The target was a PadR-like family transcriptional regulator from Actinomycetota.

Target sequence: MTNEDRRPVWLRGVLDFCLLALLADGEAYGYELARRLEEHGLGTVPGGSLYPALLRREKLGHLRAEWRAGEGGPGRKYYAITPTGRAALEREAVAWRGFAAGVEATITGVAAR

Starting minibinder sequence: GEEEKEELEEIKEELEILLEILIEELEQRENPEEDEDTRRIFRIIFELDKAIEAIEKAIKALD

Computed backbone of the complex, before any changes:
Amino acid sequence: MTNEDRRPVWLRGVLDFCLLALLADGEAYGYELARRLEEHGLGTVPGGSLYPALLRREKLGHLRAEWRAGEGGPGRKYYAITPTGRAALEREAVAWRGFAAGVEATITGVAAR
Amino acid sequence: GEEEKEELEEIKEELEILLEILIEELEQRENPEEDEDTRRIFRIIFELDKAIEAIEKAIKALD
Repeated sequence: MTNEDRRPVWLRGVLDFCLLALLADGEAYGYELARRLEEHGLGTVPGGSLYPALLRREKLGHLRAEWRAGEGGPGRKYYAITPTGRAALEREAVAWRGFAAGVEATITGVAAR
Repeated sequence: GEEEKEELEEIKEELEILLEILIEELEQRENPEEDEDTRRIFRIIFELDKAIEAIEKAIKALD
């Protein structure tokens, strides 16, 4: 292996926050959210990380879920953000922006080279 | 045609049943990230959800 993608390691720490942010724009099923994260350039979501993150936020009351029936089966589990989740997202986004600015400041000397 | 669409819908239904069973099993666990069996089930759920999406796209292409 000549190149190692570090994004799955980084994403693990912020995954449930990112999922909450995506759900603020509309409900979705789990794999759909993973695709959207990849489209944002966050890399491939580790297959075993997605649903634990959703479950944690659901238990906190930040998400609600329902089974949306398919055309002959139980369908898929869809997630939607709650008012409590929107409030949490707003607070966490402020905190994240401060943290991210610190990371950028720390690595600025590397990028200048 | 119609025969291929019906076969795909039947397969999709079977996968959806399995997905529901596995998700319900995980929801009964208290510390889902602490054992290898639970982590394996999460990976299977992810792949099933992906597979169901692929079948939905194939069915739509037959419409």

All structures and binding outcomes here are computed predictions, not measurements.

The first design, E13R/E33Y, was predicted to be neutral. Binder R13 kept the contact with target G72 and added G73. In the binder's loop, Y33 still touched target P52, but traded glutamate's salt bridge to R56 for packing against L55 and R56 and a hydrogen bond to the R56 backbone. These gains and losses may have cancelled, and the starting sequence remained the best design so far.

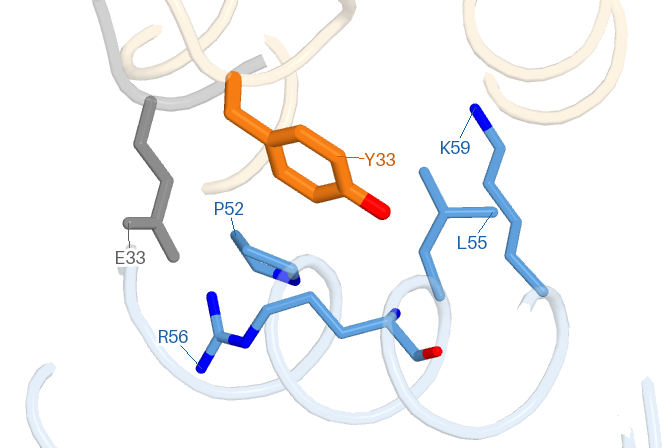
Binder E33Y is shown near target P52, L55, R56 and K59, with the old side chain gray, the new one orange and target residues blue. Throughout, dashed lines are the polar contacts of just the one model drawn; the text goes by what most predictions agree on, which may be fewer bonds.

E20D/E53I was predicted to impair binding severely. Binder E20 had rested against target W67 and P74, while binder E53 had hydrogen-bonded to target Y29 and formed a salt bridge with R35. The variant could not be placed reliably on the target. Isoleucine's side chain can make neither polar interaction, a plausible cost, although the shortening at position 20 may also have mattered.

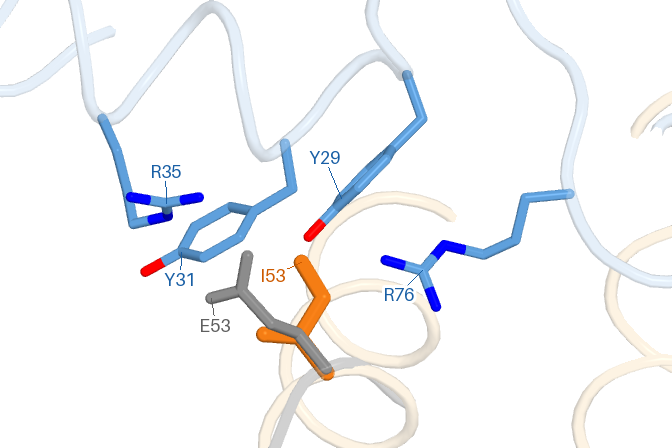
Binder E53I is laid onto the earlier design's pose beside target Y29, Y31, R35 and R76.

For E33I/D49A, the predicted effect was strongly negative. Binder D49, on helix 2, had hydrogen-bonded to target Y51 and the Y31 backbone and paired with R76. Alanine cannot sustain that network, nor can isoleucine replace the salt bridge from binder E33 to target R56. Those losses probably contributed, but the modelled complex was too uncertain to show new contacts.

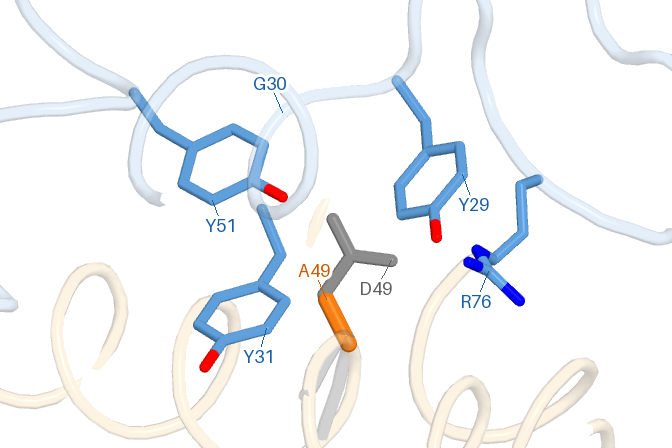
Binder D49A is overlaid on the earlier pose among target Y29, G30, Y31, Y51 and R76.

The F46R/D49M design was predicted to bind more weakly, and its position on the target was unresolved. Binder F46 had occupied a largely nonpolar patch formed by target Y31, A34, G47 and L50. Arginine would bring a charge into that patch, while methionine would remove the polar bonds of binder D49, so either mutation could have been responsible.

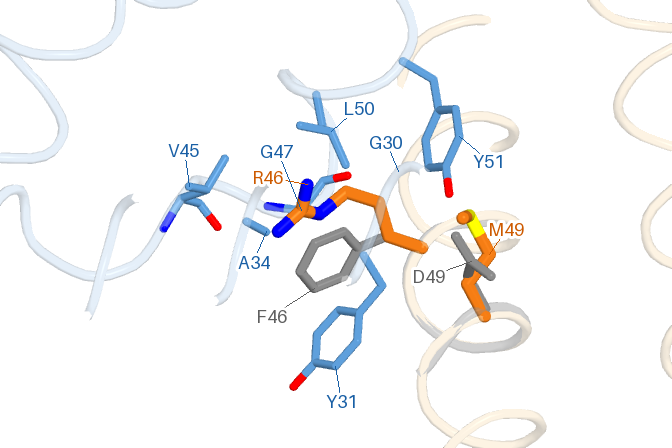
Binder F46R/D49M is superimposed on the earlier pose near target Y31, A34, G47, L50 and Y51.

E16Q/R43K/F46L/E53K was predicted to be highly deleterious. On helix 1, binder E16 had lain against target P74 and G75 and hydrogen-bonded to the G75 backbone, whereas binder R43 on helix 2 had only grazed target G47 and G48. Lysine at binder position 53 might repel target R35, but four simultaneous mutations and no dependable model left the cause open.

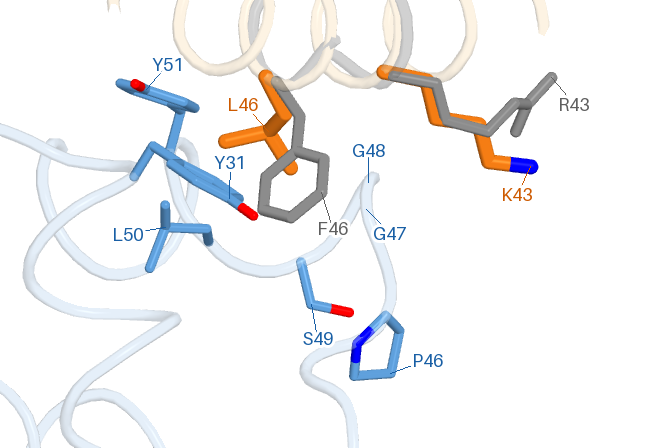
Binder R43K/F46L is laid onto the earlier pose near target Y31, P46, G47, G48 and Y51.

D49E/K50F was predicted to impair binding. Both original binder residues had touched target Y31. Glutamate preserved the charge at position 49 but lengthened the side chain, while phenylalanine put a rigid ring next door. Crowding around target Y31 was one possibility, though no trustworthy arrangement emerged to confirm it.

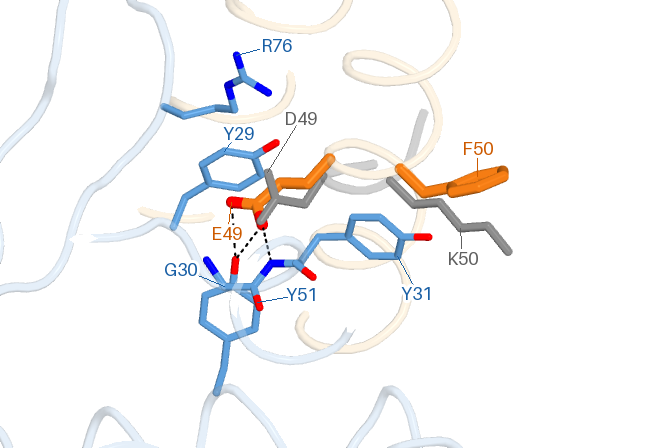
Binder D49E/K50F is shown with target Y29, G30, Y31, Y51 and R76.

With D49E/E56K, the binder was predicted to bind much more weakly and had no well-defined placement. Binder D49 and E56 had both formed salt bridges with target R76. Reversing the charge at 56 could have turned attraction into repulsion, although its effect could not be separated from that of D49E.

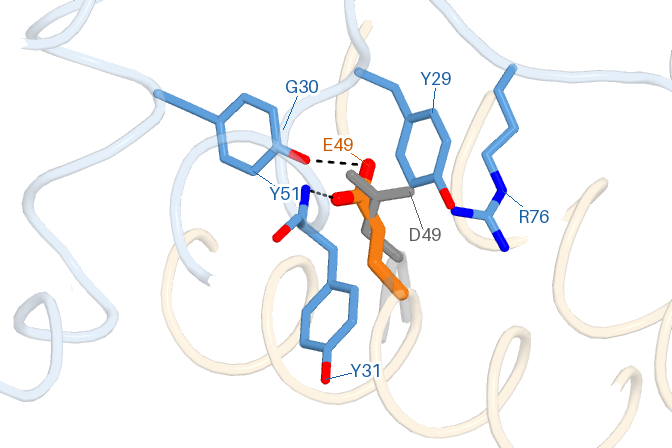
Binder D49E appears beside target Y29, G30, Y31, Y51 and R76.

The predicted effect of E16F/L26W was negative. Binder L26 had made no consistent contact with the target, so the interface said little about the tryptophan. At binder position 16, phenylalanine has no side-chain acceptor for a hydrogen bond from the target G75 backbone. That may have hurt, but the variant's contacts could not be established.

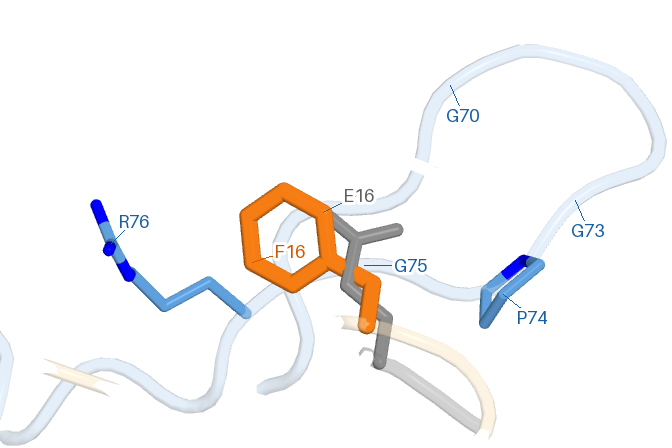
Binder E16F is shown near target G70, G73, P74, G75 and R76.

L19K/F46L was predicted to be strongly deleterious, with no reliable bound structure. Binder L19 had only brushed target W67, G75 and R76. A lysine there might have disturbed the binder's own packing or brought positive charge too near target R76, while leucine changed how binder position 46 filled its patch. Neither mutation was tested alone.

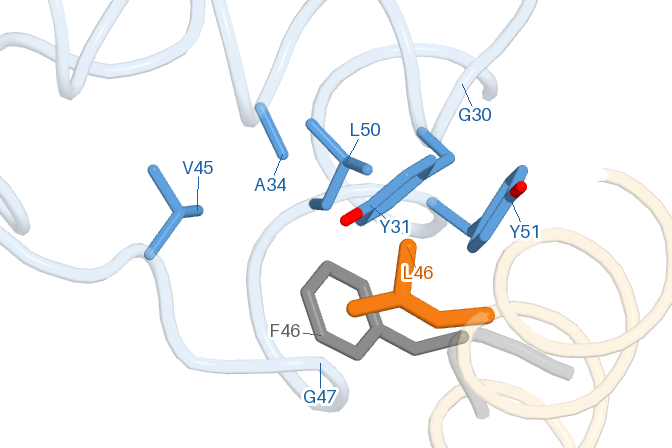
Binder F46L is shown among target Y31, A34, V45, G47, L50 and Y51.

E16Y/E56D was predicted to bind more weakly than the starting sequence, still the best design so far. Tyrosine may have fitted poorly where binder E16 met target P74 and G75, and the shorter binder D56 may have struggled to reach target R76. The model was too uncertain to distinguish these explanations.

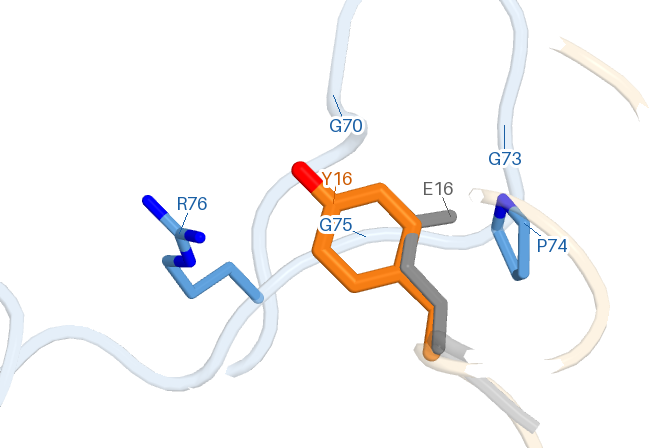
Binder E16Y appears alongside target G70, G73, P74, G75 and R76.

I23D/F46L was predicted to improve binding and became the best design so far. Binder D23 retained isoleucine's contacts with target W67 and K77, adding a hydrogen bond to the tryptophan and a salt bridge to the lysine. Binder E27 lost its own bridge to target K77, but also its unfavorable proximity to target E58. Binder L46 stayed against target Y31 and G47 and exchanged A34 and L50 for P46 and Y51. The new polar bonds offered a plausible reason for the gain, though the credit could not be divided. Evidently F46L, present in two earlier losing combinations, could be accommodated.

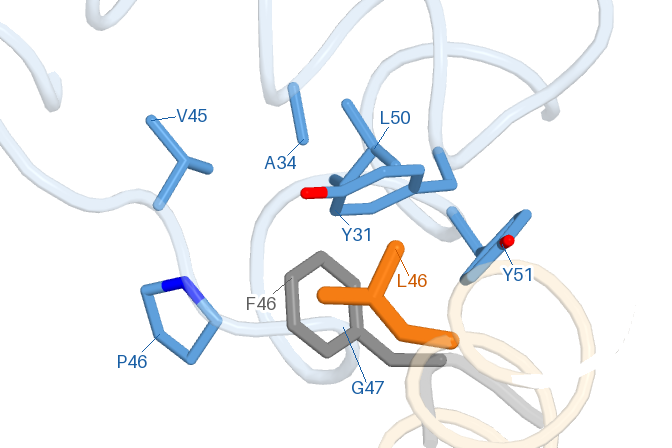
Binder F46L is shown with target Y31, A34, P46, G47, L50 and Y51.

On that new background, E16H/I52D was predicted to impair binding greatly. Binder H16 hydrogen-bonded to the backbones of target P74 and G75, and binder D52 added a salt bridge to target R76, which isoleucine had simply leaned against. These favorable-looking contacts did not explain the result. Possible costs included burying a charge at position 52, a new close approach of binder K12 to target R76, and the lost contact between binder E13 and target G72.

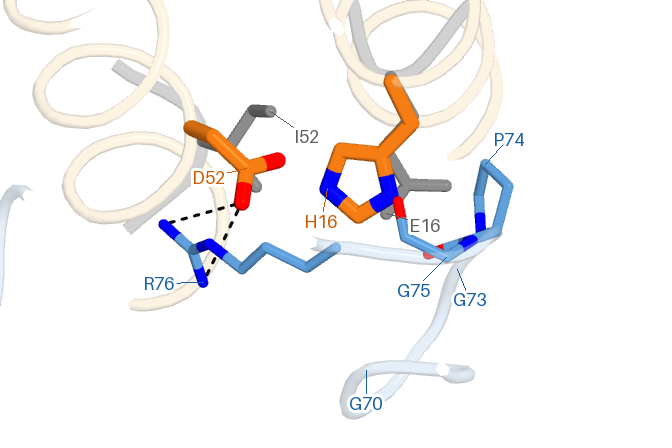
Binder E16H/I52D is shown beside target G73, P74, G75 and R76.

R43K/L46N had a large negative predicted effect. Binder K43 settled against target G48, but binder N46 touched only target Y51, giving up Y31, P46 and G47. Nearby, binder D49 gained a hydrogen bond to target Y51 while losing its contact with Y29 and a bond to the G30 backbone. A polar amide was probably a poor substitute for leucine on this nonpolar surface.

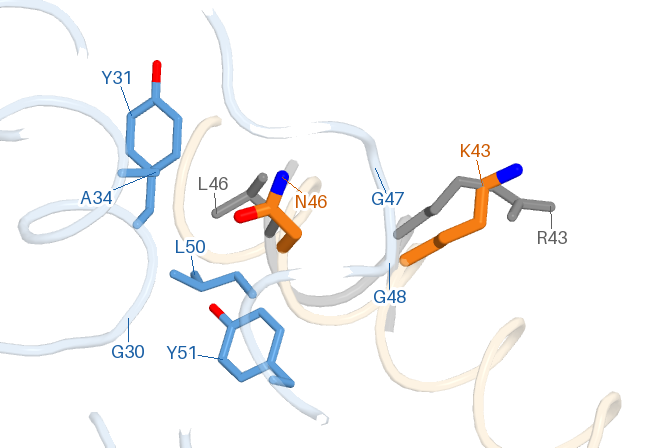
Binder R43K/L46N appears with target Y31, G47, G48, L50 and Y51.

The E13R/D49F design was predicted to bind far more weakly and could not be positioned with confidence. E13R had already appeared in a neutral pair, which pointed suspicion toward D49F. A phenyl ring could replace neither the binder aspartate's hydrogen bonds to the target G30 and Y31 backbones nor its salt bridge with R76.

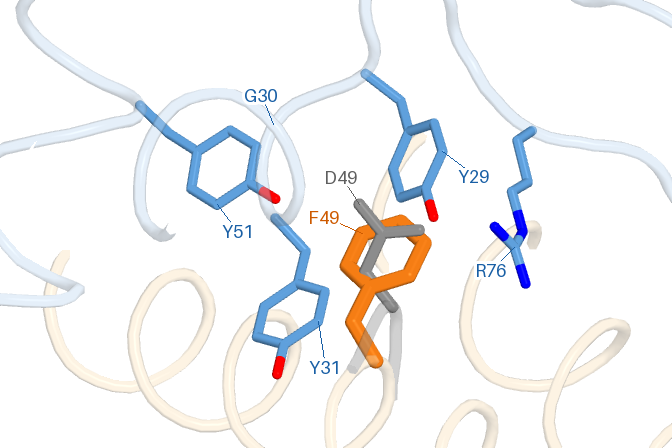
Binder D49F is shown among target Y29, G30, Y31, Y51 and R76.

E20Y/E53D was predicted to be beneficial, and both mutations joined I23D/F46L in the best design so far. Binder Y20 met target W67 and P74 just as glutamate had, but an aromatic ring probably suited those two ring surfaces better. Binder D53 kept the hydrogen bond to target Y29 and the contact with Y31, while its salt bridge moved from R35 to R76. Unlike E20D/E53I, this pair added bulk at 20 and preserved the acid at 53, and either difference could have mattered.

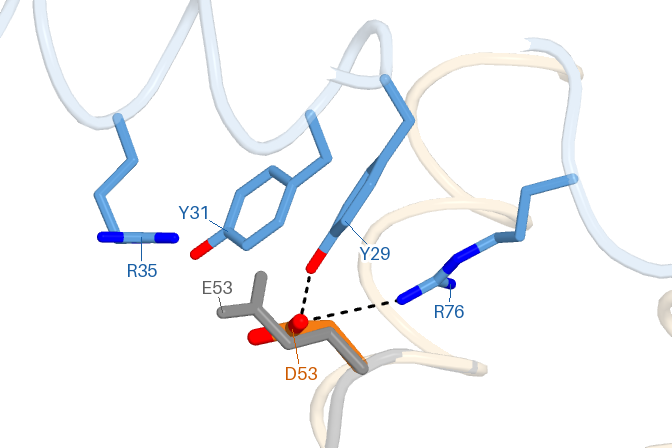
Binder E53D is shown with target Y29, Y31, R35 and R76.

I17Y/R43D/D49E/I52M was predicted to bind more tightly, so all four mutations were carried forward. Binder Y17 kept isoleucine's contact with target P74, reached G73 and hydrogen-bonded to the G72 backbone. Binder D43 formed hydrogen bonds to the backbones of target G47 and G48, which arginine had scarcely reached. Binder M52 lay against target R76, as isoleucine had.

Binder E49 retained the hydrogen bonds to the target G30 and Y31 backbones and added one to Y51, but lost the R76 salt bridge. Elsewhere, binder D53 gained a bridge to target R35, binder F42 reached target G47, and binder P32 left target L55. The extra backbone bonds may have helped, although no mutation was isolated. The earlier losses with D49E therefore seemed to reflect its partner mutations or the surrounding sequence.

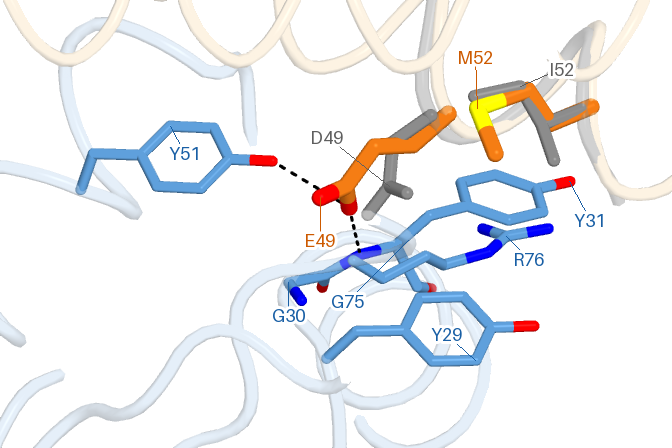
Binder D49E/I52M appears beside target Y29, G30, Y31, Y51, G75 and R76.

E13I/E16Q was predicted to leave binding essentially unchanged and was not kept. Binder Q16 reproduced glutamate's contacts with target P74 and G75, including the backbone hydrogen bond, suggesting that the charge was dispensable. Binder I13 touched target G72 but no longer G73. Binder E27 regained its salt bridge with target K77, perhaps offsetting the lost hydrogen bond from binder Y17 to target G72.

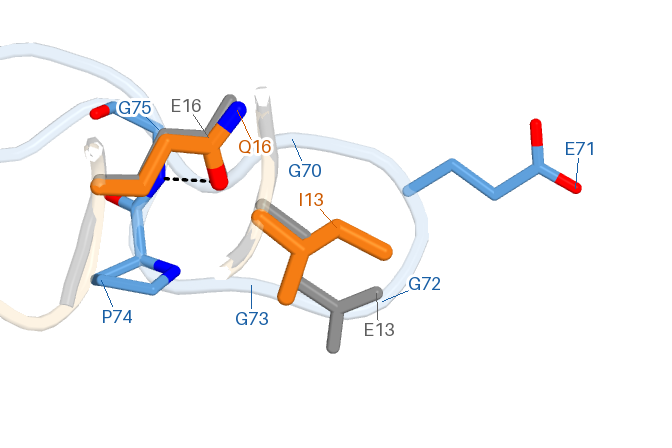
Binder E13I/E16Q is shown along target G70, E71, G72, G73, P74 and G75.

The best design overall carried I17Y/E20Y/I23D/R43D/F46L/D49E/I52M/E53D. It had a confidently modelled interface and was predicted to bind far more tightly than the starting design.

Final sequence: GEEEKEELEEIKEELEYLLYILDEELEQRENPEEDEDTRRIFDIILELEKAMDAIEKAIKALD

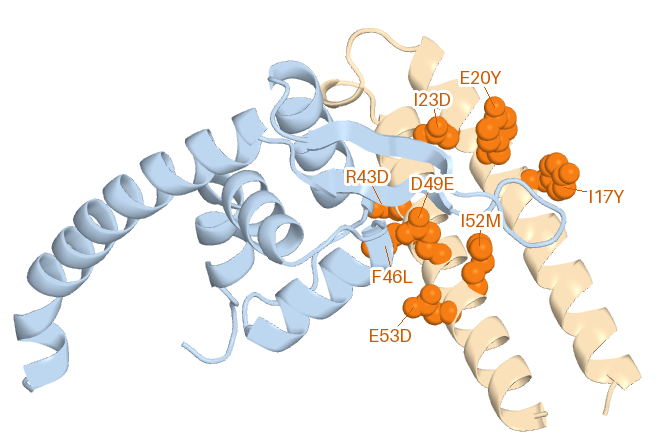
The whole final complex is shown with the target pale blue, the binder pale orange and side chains that differ from the start as orange spheres.

Taken together, the predictions favored an acidic face on binder helix 2. Position 49 called for aspartate or glutamate to meet the target G30 and Y31 backbones, while binder D53 and E56 complemented target R76, with D53 also engaging target Y29 and R35. Aspartate at binder position 43 suited the backbone of target G47 and G48. Around these polar bonds, the models favored hydrophobic side chains: binder F42, I45 and L46 against target Y51, and methionine or isoleucine at binder position 52 alongside target R76.

On binder helix 1, the predictions favored tyrosines at 17 and 20 against target P74, with the latter also covering target W67, and aspartate at 23 for target W67 and K77. Glutamate or glutamine at binder position 16 served the target G75 backbone, while binder positions 13 and 33 appeared more tolerant.

Because every design combined mutations, the things to avoid remained inferences. In the binder, the predictions disfavored combinations with a nonpolar residue at 49 or 53, a polar or charged one at 46, aspartate at 52, an aromatic ring at 16, or lysine at 19, 53 or 56 near the target's arginines.